Designing a nanobody against the ribosomal silencing factor RsfS

The nanobody covers a patch of RsfS, here from Acidobacteriota, that runs from a helical stretch near the end of the chain onto neighboring strands. Aromatic and aliphatic side chains lie there alongside acidic ones. All structures and binding outcomes that follow come from computation, and none has been measured.

The target sequence is MENVDLFVNTVINAAEDKKAENIEVLKVSDLTTIADFFVIMTGNSKVQNQAIADAIVEKAGKKGLFSVEGYDLAEWILLDYGSVIVHIFTPEKREFYDLESLWADAEKILKRDEN

The starting nanobody is QVQLQESGGGLVQAGESLRLSCAASGGTSSIHRLGWFRQAPGKEREFVASIRRSDGNTYAMDFVKGRFTISRDNSKNTLYLQMNSLKPEDTAVYYCAAVDKEPYYSPSGLIEYWGQGTQVTVSS

Computed backbone of the complex, before any changes:
Amino acid sequence: MENVDLFVNTVINAAEDKKAENIEVLKVSDLTTIADFFVIMTGNSKVQNQAIADAIVEKAGKKGLFSVEGYDLAEWILLDYGSVIVHIFTPEKREFYDLESLWADAEKILKRDEN
Amino acid sequence: QVQLQESGGGLVQAGESLRLSCAASGGTSSIHRLGWFRQAPGKEREFVASIRRSDGNTYAMDFVKGRFTISRDNSKNTLYLQMNSLKPEDTAVYYCAAVDKEPYYSPSGLIEYWGQGTQVTVSS
Repeated sequence: MENVDLFVNTVINAAEDKKAENIEVLKVSDLTTIADFFVIMTGNSKVQNQAIADAIVEKAGKKGLFSVEGYDLAEWILLDYGSVIVHIFTPEKREFYDLESLWADAEKILKRDEN
Repeated sequence: QVQLQESGGGLVQAGESLRLSCAASGGTSSIHRLGWFRQAPGKEREFVASIRRSDGNTYAMDFVKGRFTISRDNSKNTLYLQMNSLKPEDTAVYYCAAVDKEPYYSPSGLIEYWGQGTQVTVSS
């Protein structure tokens, strides 16, 4: 049994292990049929973005991974897990594409911090 | 269809100022965000600054912070880049760019518009 909230937490934890920054979760299920959640994060280099993506796939598994976009250029990597879509940006591309503002009607779900 | 045209480039001396303009035409109400990029010879195009069309929120990269100011005039559909304290390192072709607000969630879903560029040359 797979819980979407548990899956999102697995993604977040894997991303944090590779020092992803500014992780935001948007609930988009009321706005679109594409997914239930976008998980958006930033790495500070193309190589770090690839490491973040690799860590997520390792921890969350390849089962349910429908597609990957942008891995080679790594300015914007998309991991499509169906109900959850993961977005990994460089800082510059996150600012310019401004996905959070485009989807501003989505409920923002704050990631739990661990101390 | 959105079209972007830059102007205002030229040759200036270090320490001087220039103001670039980007005239937008066509379906400009469809624009989500506009920005400036630059490309020096033999280098990759790099982001400089952007402005969100809906509320005017701005962002600029650290290497131009305090020297360059992005702004717009909605009544003229014009984007500006005020460049102060210019350095030879700022020499590049400057491009105006925009991203359409058609909802996107993936790189393959982006609709982008680009101008042809305007040359800025800063001599010492």

Residues are numbered sequentially along each chain, not by an antibody scheme. Changes are always to the binder, and target residues are identified as such. Each trial is compared with the parent, the best design so far.

At the start, CDR1 and CDR2 meet the target around D98, framework residues F37 and F47 cover target F96, and CDR3 reaches across target Y97 to the strands bearing E69 and W76.

Trial 1 makes Y105S and P107I in CDR3. With these in place, predicted binding is far weaker than for the parent. Y105 lay against target I34, F38 and I85, and P107 against target E69, W76 and L78. The variant cannot be placed reliably. Losing an aromatic ring and proline's rigidity could each be responsible.

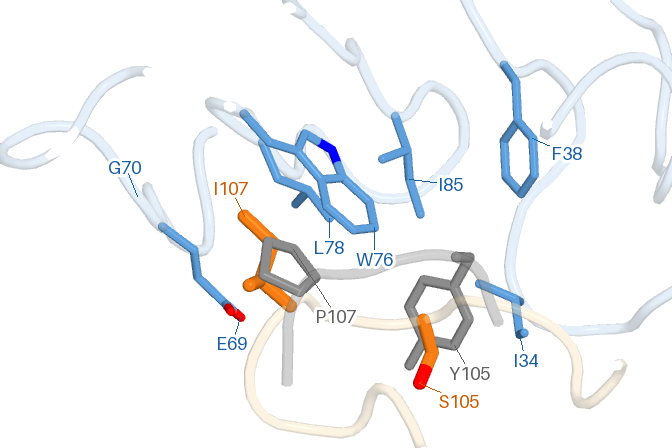
Y105S and P107I near target I34, F38, W76 and L78, with old side chains gray, new ones orange and target residues blue. Throughout, dashed lines are the polar contacts of just the one model drawn; the discussion ignores those that don't recur across predictions.

Trial 2 pairs R33L in CDR1 with Y105N. Relative to the parent, the pair seems to strongly disfavor complex formation in the model, which finds no dependable arrangement. Leucine cannot make R33's salt bridge to target D98, and asparagine is probably a poor substitute for tyrosine among nonpolar neighbors.

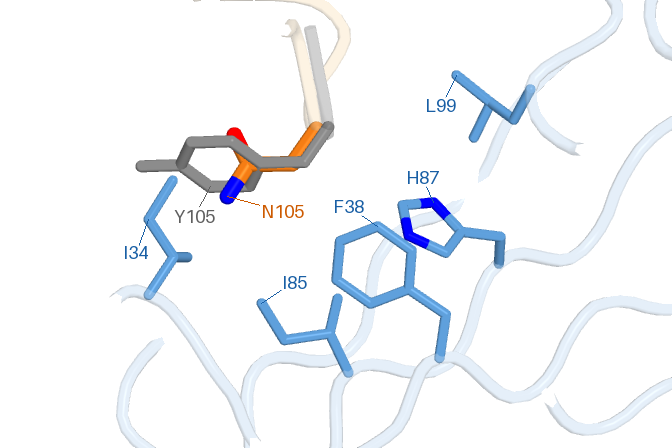
Y105N beside target I34, F38 and I85.

Trial 3 combines R33K with D100G, K101V and Y104R in CDR3. On this prediction, they would make binding much stronger. K33 keeps the salt bridge to target D98 and adds one to target E95. V101 rests on target L102, which lysine only grazed, while position 100 stays clear of the target. R104 gives up tyrosine's site among target W76, Y97, L99 and L102 to touch target I34. Better charge pairing may outweigh that loss, but no change is tested alone. This becomes the parent.

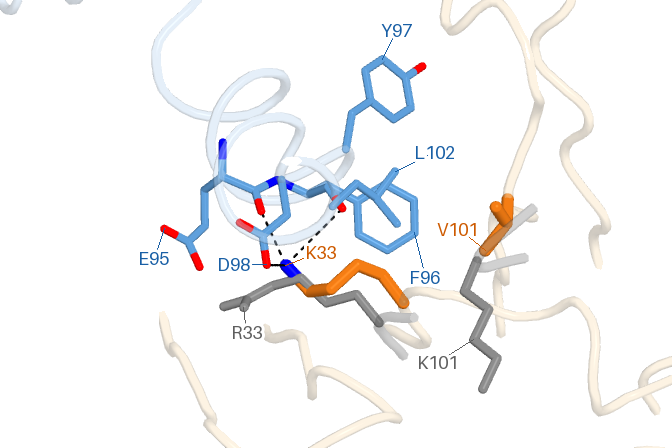
R33K and K101V with target E95, F96, D98 and L102.

Trial 4 places T28I and L34F in CDR1, and they shift predicted binding favorably. Position 28 makes no lasting contact, and position 34 only brushes target F96, before and after. Elsewhere, binder S106 gains a hydrogen bond to target E69 while V101 loosens, so the benefit may be indirect. Both changes are kept.

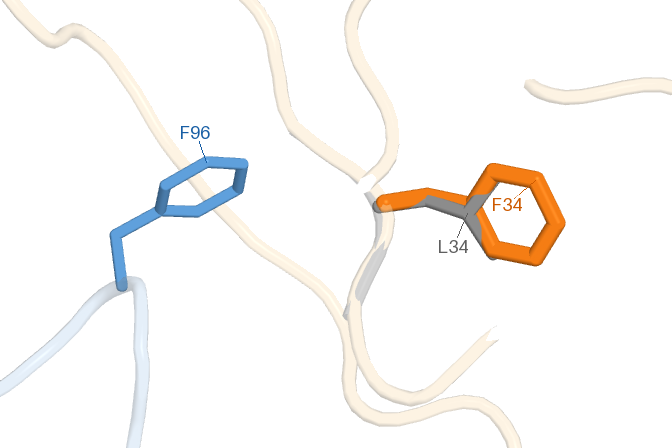
L34F beside target F96.

Trial 5 makes V99I and S106D in CDR3. With these, modelled binding is weaker than for the parent. I99 touches target F96 and Y97 as valine did, but D106 loses the hydrogen bond to target E69. The binder shifts, and its P107 and S108 also lose contacts with that glutamate. Repulsion between the acids is a plausible cause.

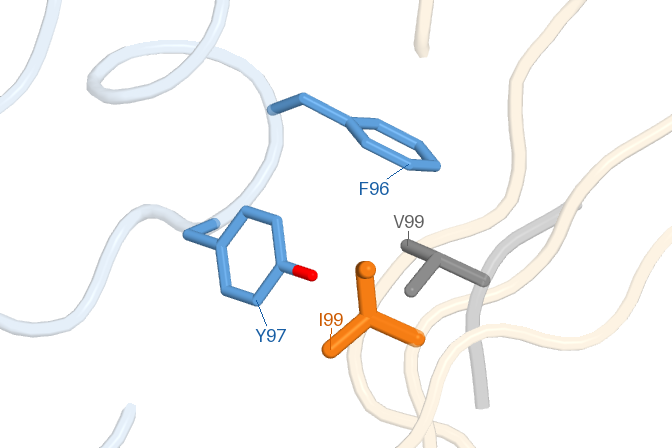
V99I against target F96 and Y97.

Trial 6 restores starting residues through I28T, K33R, V101K and R104Y. The set seems to strongly disfavor the predicted complex. R33 still pairs with target D98 but lacks lysine's bonds to target E95 and F96. Y104 gains a backbone hydrogen bond to target W103 without recovering its original nonpolar site, and positions 28 and 101 contribute little contact either way. This suggests, without proving, that lysine suits position 33 better.

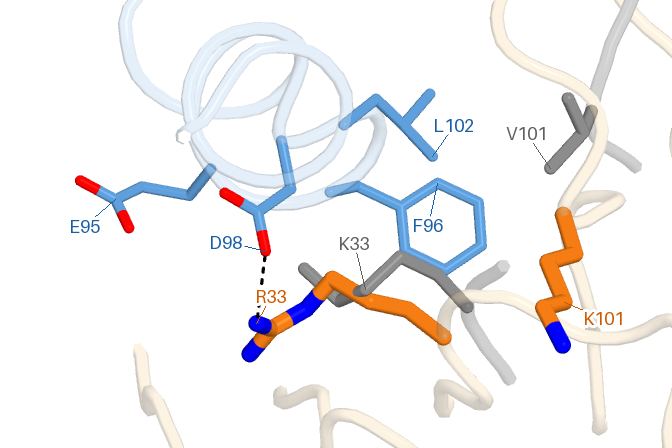
K33R and V101K near target E95, F96, D98 and L102.

Trial 7 combines H32K in CDR1 with V99L, S106Y and P107W. On this prediction, binding would be much weaker, and no trustworthy complex emerges. H32 had hydrogen-bonded to target S101 and the backbone of target Y97 and D98. Lysine may not reproduce that geometry, and large rings at 106 and 107 may crowd the target's strands.

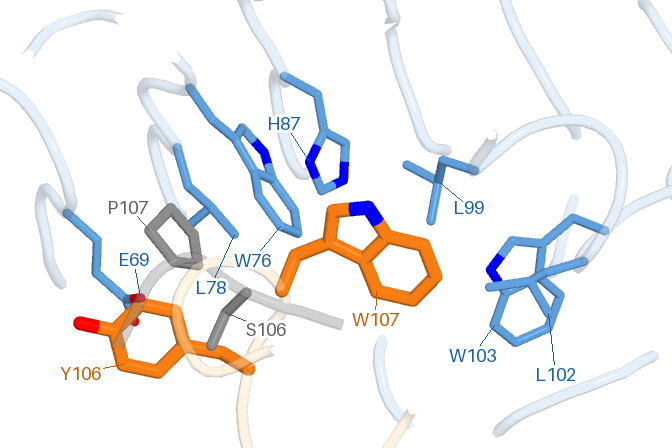
S106Y and P107W, laid onto the parent's pose, near target E69, W76 and L78.

Trial 8 brings together K33R, F34Y, V99L and, in CDR2, Y59F. They shift predicted binding very unfavorably, leaving its geometry uncertain. All are conservative, but all replace residues on or beside target E95, F96 and Y97. That region may demand a close fit, though the culprit cannot be identified.

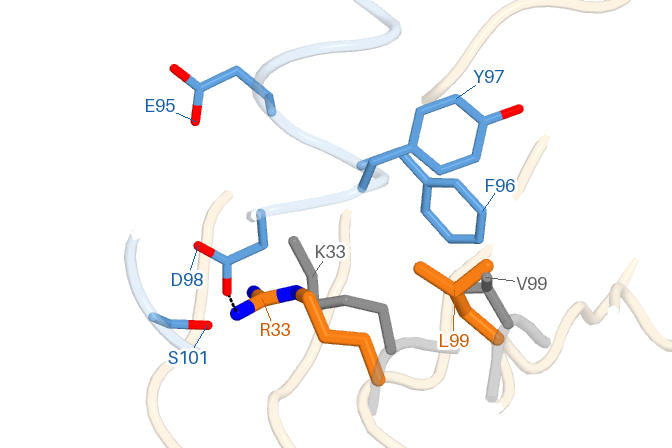
K33R and V99L with target E95, F96, Y97 and D98.

Trial 9 makes P107D and S108I. With these, computed binding is far weaker than for the parent. D107 trades proline's snug contacts for a place near target E69 and D80, where like charges should repel. The binder moves, and I108 reaches target W76, L78 and H87, but the hydrogen bonds from both 106 and 108 to target E69 disappear. New nonpolar contact apparently fails to compensate.

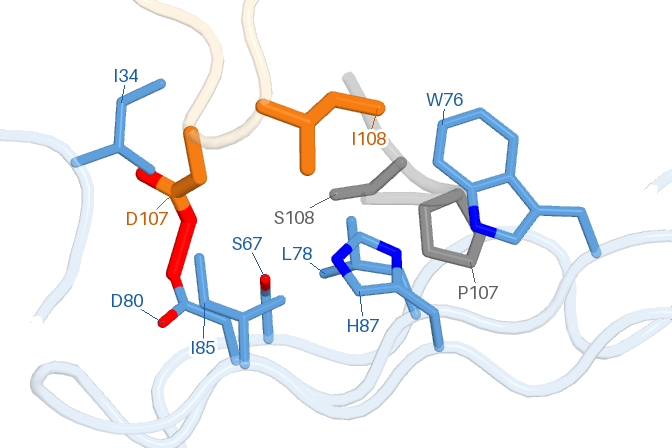
P107D and S108I near target W76, L78, D80 and H87, with the old binder laid onto the new pose.

Trial 10 pairs Y105R with L110Y in CDR3. The model suggests that they strongly disfavor complex formation. In this parent Y105 lies against target L99, L102 and W103, whereas arginine finds no stable partner. Y110 extends from target Y97 into that vacated area, but binder S106 and S108 release target E69. Filling the patch from another position may distort the loop.

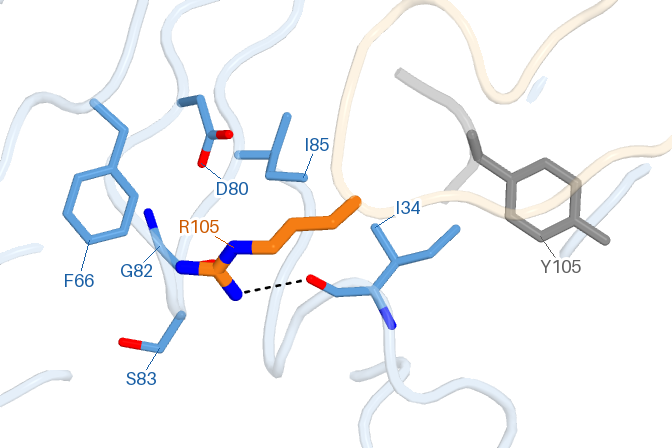
Y105R near target I34, F66, D80 and I85, with the old binder laid onto the new pose.

Trial 11 makes A98G and L110M in CDR3. These are expected to weaken binding. Glycine loses alanine's faint contact with target F96, while methionine keeps target Y97 and adds target W76. Despite the added packing, binder S106 loses its bond to target E69, perhaps because the loop becomes more flexible.

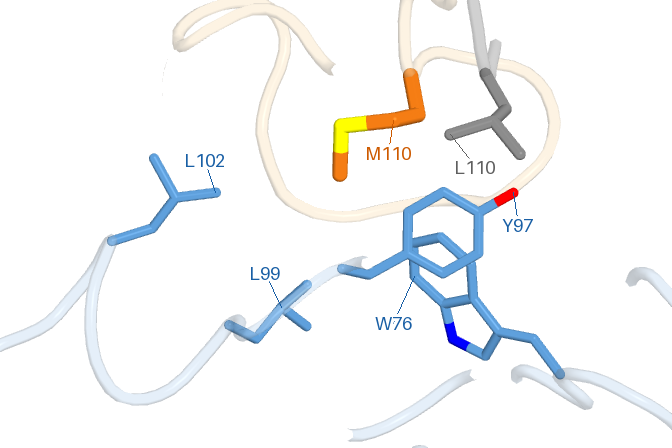
L110M among target W76, Y97, L99 and L102.

Trial 12 places P103N and Y105V in CDR3, shifting predicted binding unfavorably. N103 drops proline's slight touch on target I34. V105 only skims that residue, abandoning target L99, L102 and W103, and binder S106 again releases target E69. Valine is nonpolar but probably too short to replace the ring.

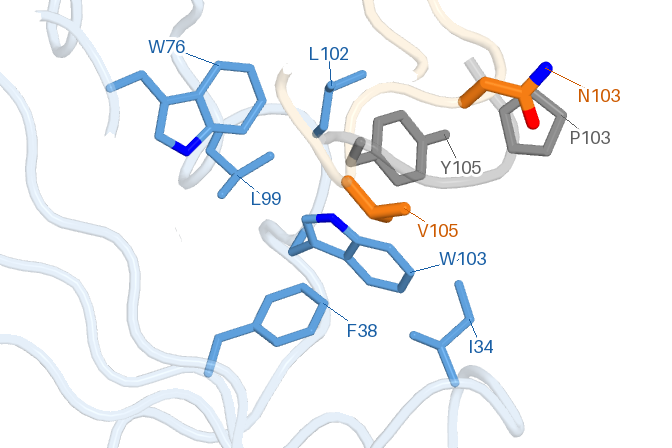
P103N and Y105V near target I34, L99, L102 and W103.

Trial 13 makes R53Y in CDR2 and E102S in CDR3. With these, predicted binding is stronger than for the parent. Neither position holds a contact before or after. However, binder R104 now forms a salt bridge with target E69, and Y105 gains target W76 and a hydrogen bond to the backbone of target Y97. Removing an acid may help CDR3 settle on this acidic surface, though the cause is unresolved. This becomes the parent.

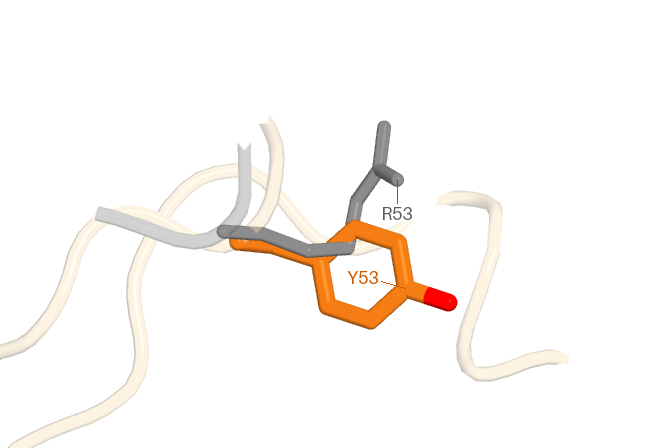
R53Y, with no target residue close enough to be drawn.

Trial 14 pairs K33W with F34W. They seem to strongly disfavor the modelled complex, which has no reliable arrangement. Tryptophan cannot replace lysine's salt bridges to target E95 and D98, and adjacent bulky rings may not fit beside target F96.

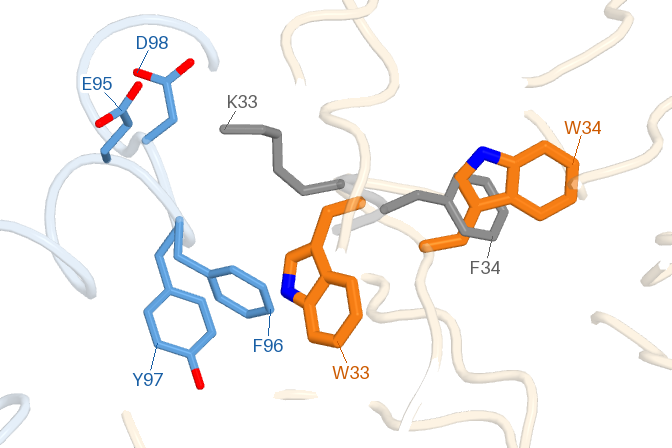
K33W and F34W near target E95, F96 and D98.

Trial 15 combines G35N in CDR1 with A97L, S108N and G109S in CDR3. On this prediction, binding would be much weaker. N35 and L97 press on target F96, which their predecessors scarcely reached, but binder K33 loses contact with that ring. N108 keeps the backbone hydrogen bond to target E69 without serine's side-chain bond, and S109 loses glycine's light touch there. Extra bulk may disturb an already filled site.

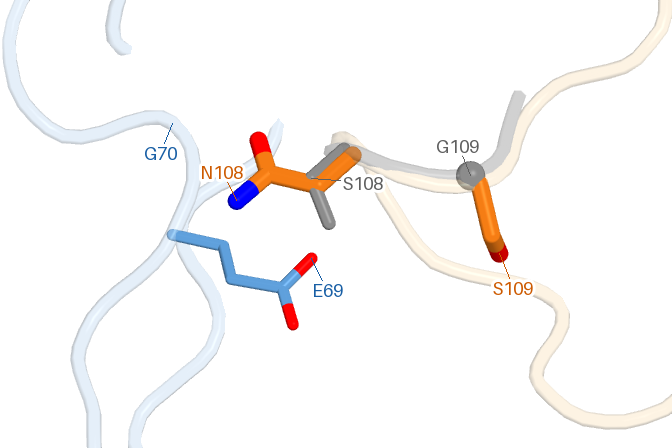
S108N and G109S beside target E69 and G70.

Trial 16 makes F34L, S102R, R104Y and Y105F, which shift predicted binding unfavorably. Positions 34 and 102 still make little or no contact. Y104 forfeits the salt bridge to target E69. F105 preserves tyrosine's packing but, lacking the hydroxyl, loses the bond to target Y97's backbone. These polar losses plausibly explain the decline.

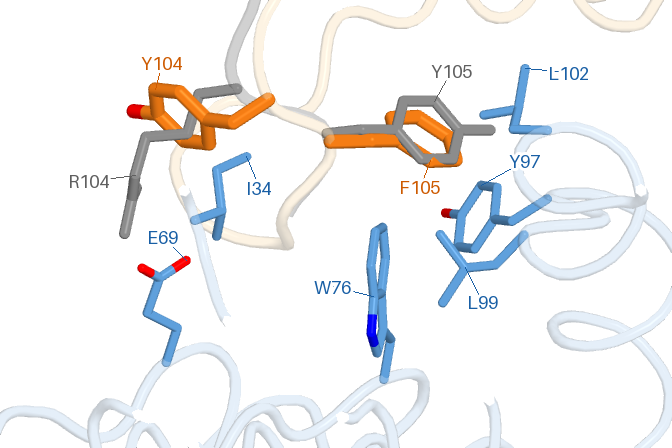
R104Y and Y105F with target E69, W76, Y97, L99 and L102.

The best design is that of trial 13, carrying T28I, R33K, L34F, R53Y, D100G, K101V, E102S and Y104R. It is predicted to bind far better than the start, with a confidently modelled interface.

Its sequence is QVQLQESGGGLVQAGESLRLSCAASGGISSIHKFGWFRQAPGKEREFVASIRYSDGNTYAMDFVKGRFTISRDNSKNTLYLQMNSLKPEDTAVYYCAAVGVSPRYSPSGLIEYWGQGTQVTVSS

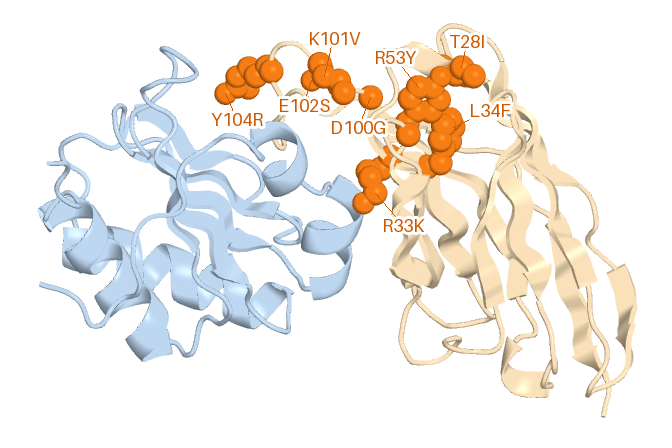
The final complex, with the target pale blue, the binder pale orange and side chains that differ from the start as orange spheres.

The predictions favor a binder that covers this target's nonpolar residues while pairing with the acids beside them. Target E95 and D98 are best met by lysine at 33, supported by binder H32 and R52. Target F96 and Y97 suit the existing fit of binder F37, F47, V99 and L110. Position 105 favors tyrosine, with its ring among target W76, Y97, L99 and L102 and its hydroxyl free to hydrogen-bond. Target E69 is served by arginine at 104 and serines at 106 and 108, with P107 resting on the strands between them.

Because changes came in groups, these preferences are inferences. The predictions argue against acids at 106 or 107, uncharged residues at 33, replacing Y105, and crowding target F96. Added nonpolar contact does not appear worth losing the hydrogen bonds to target E69.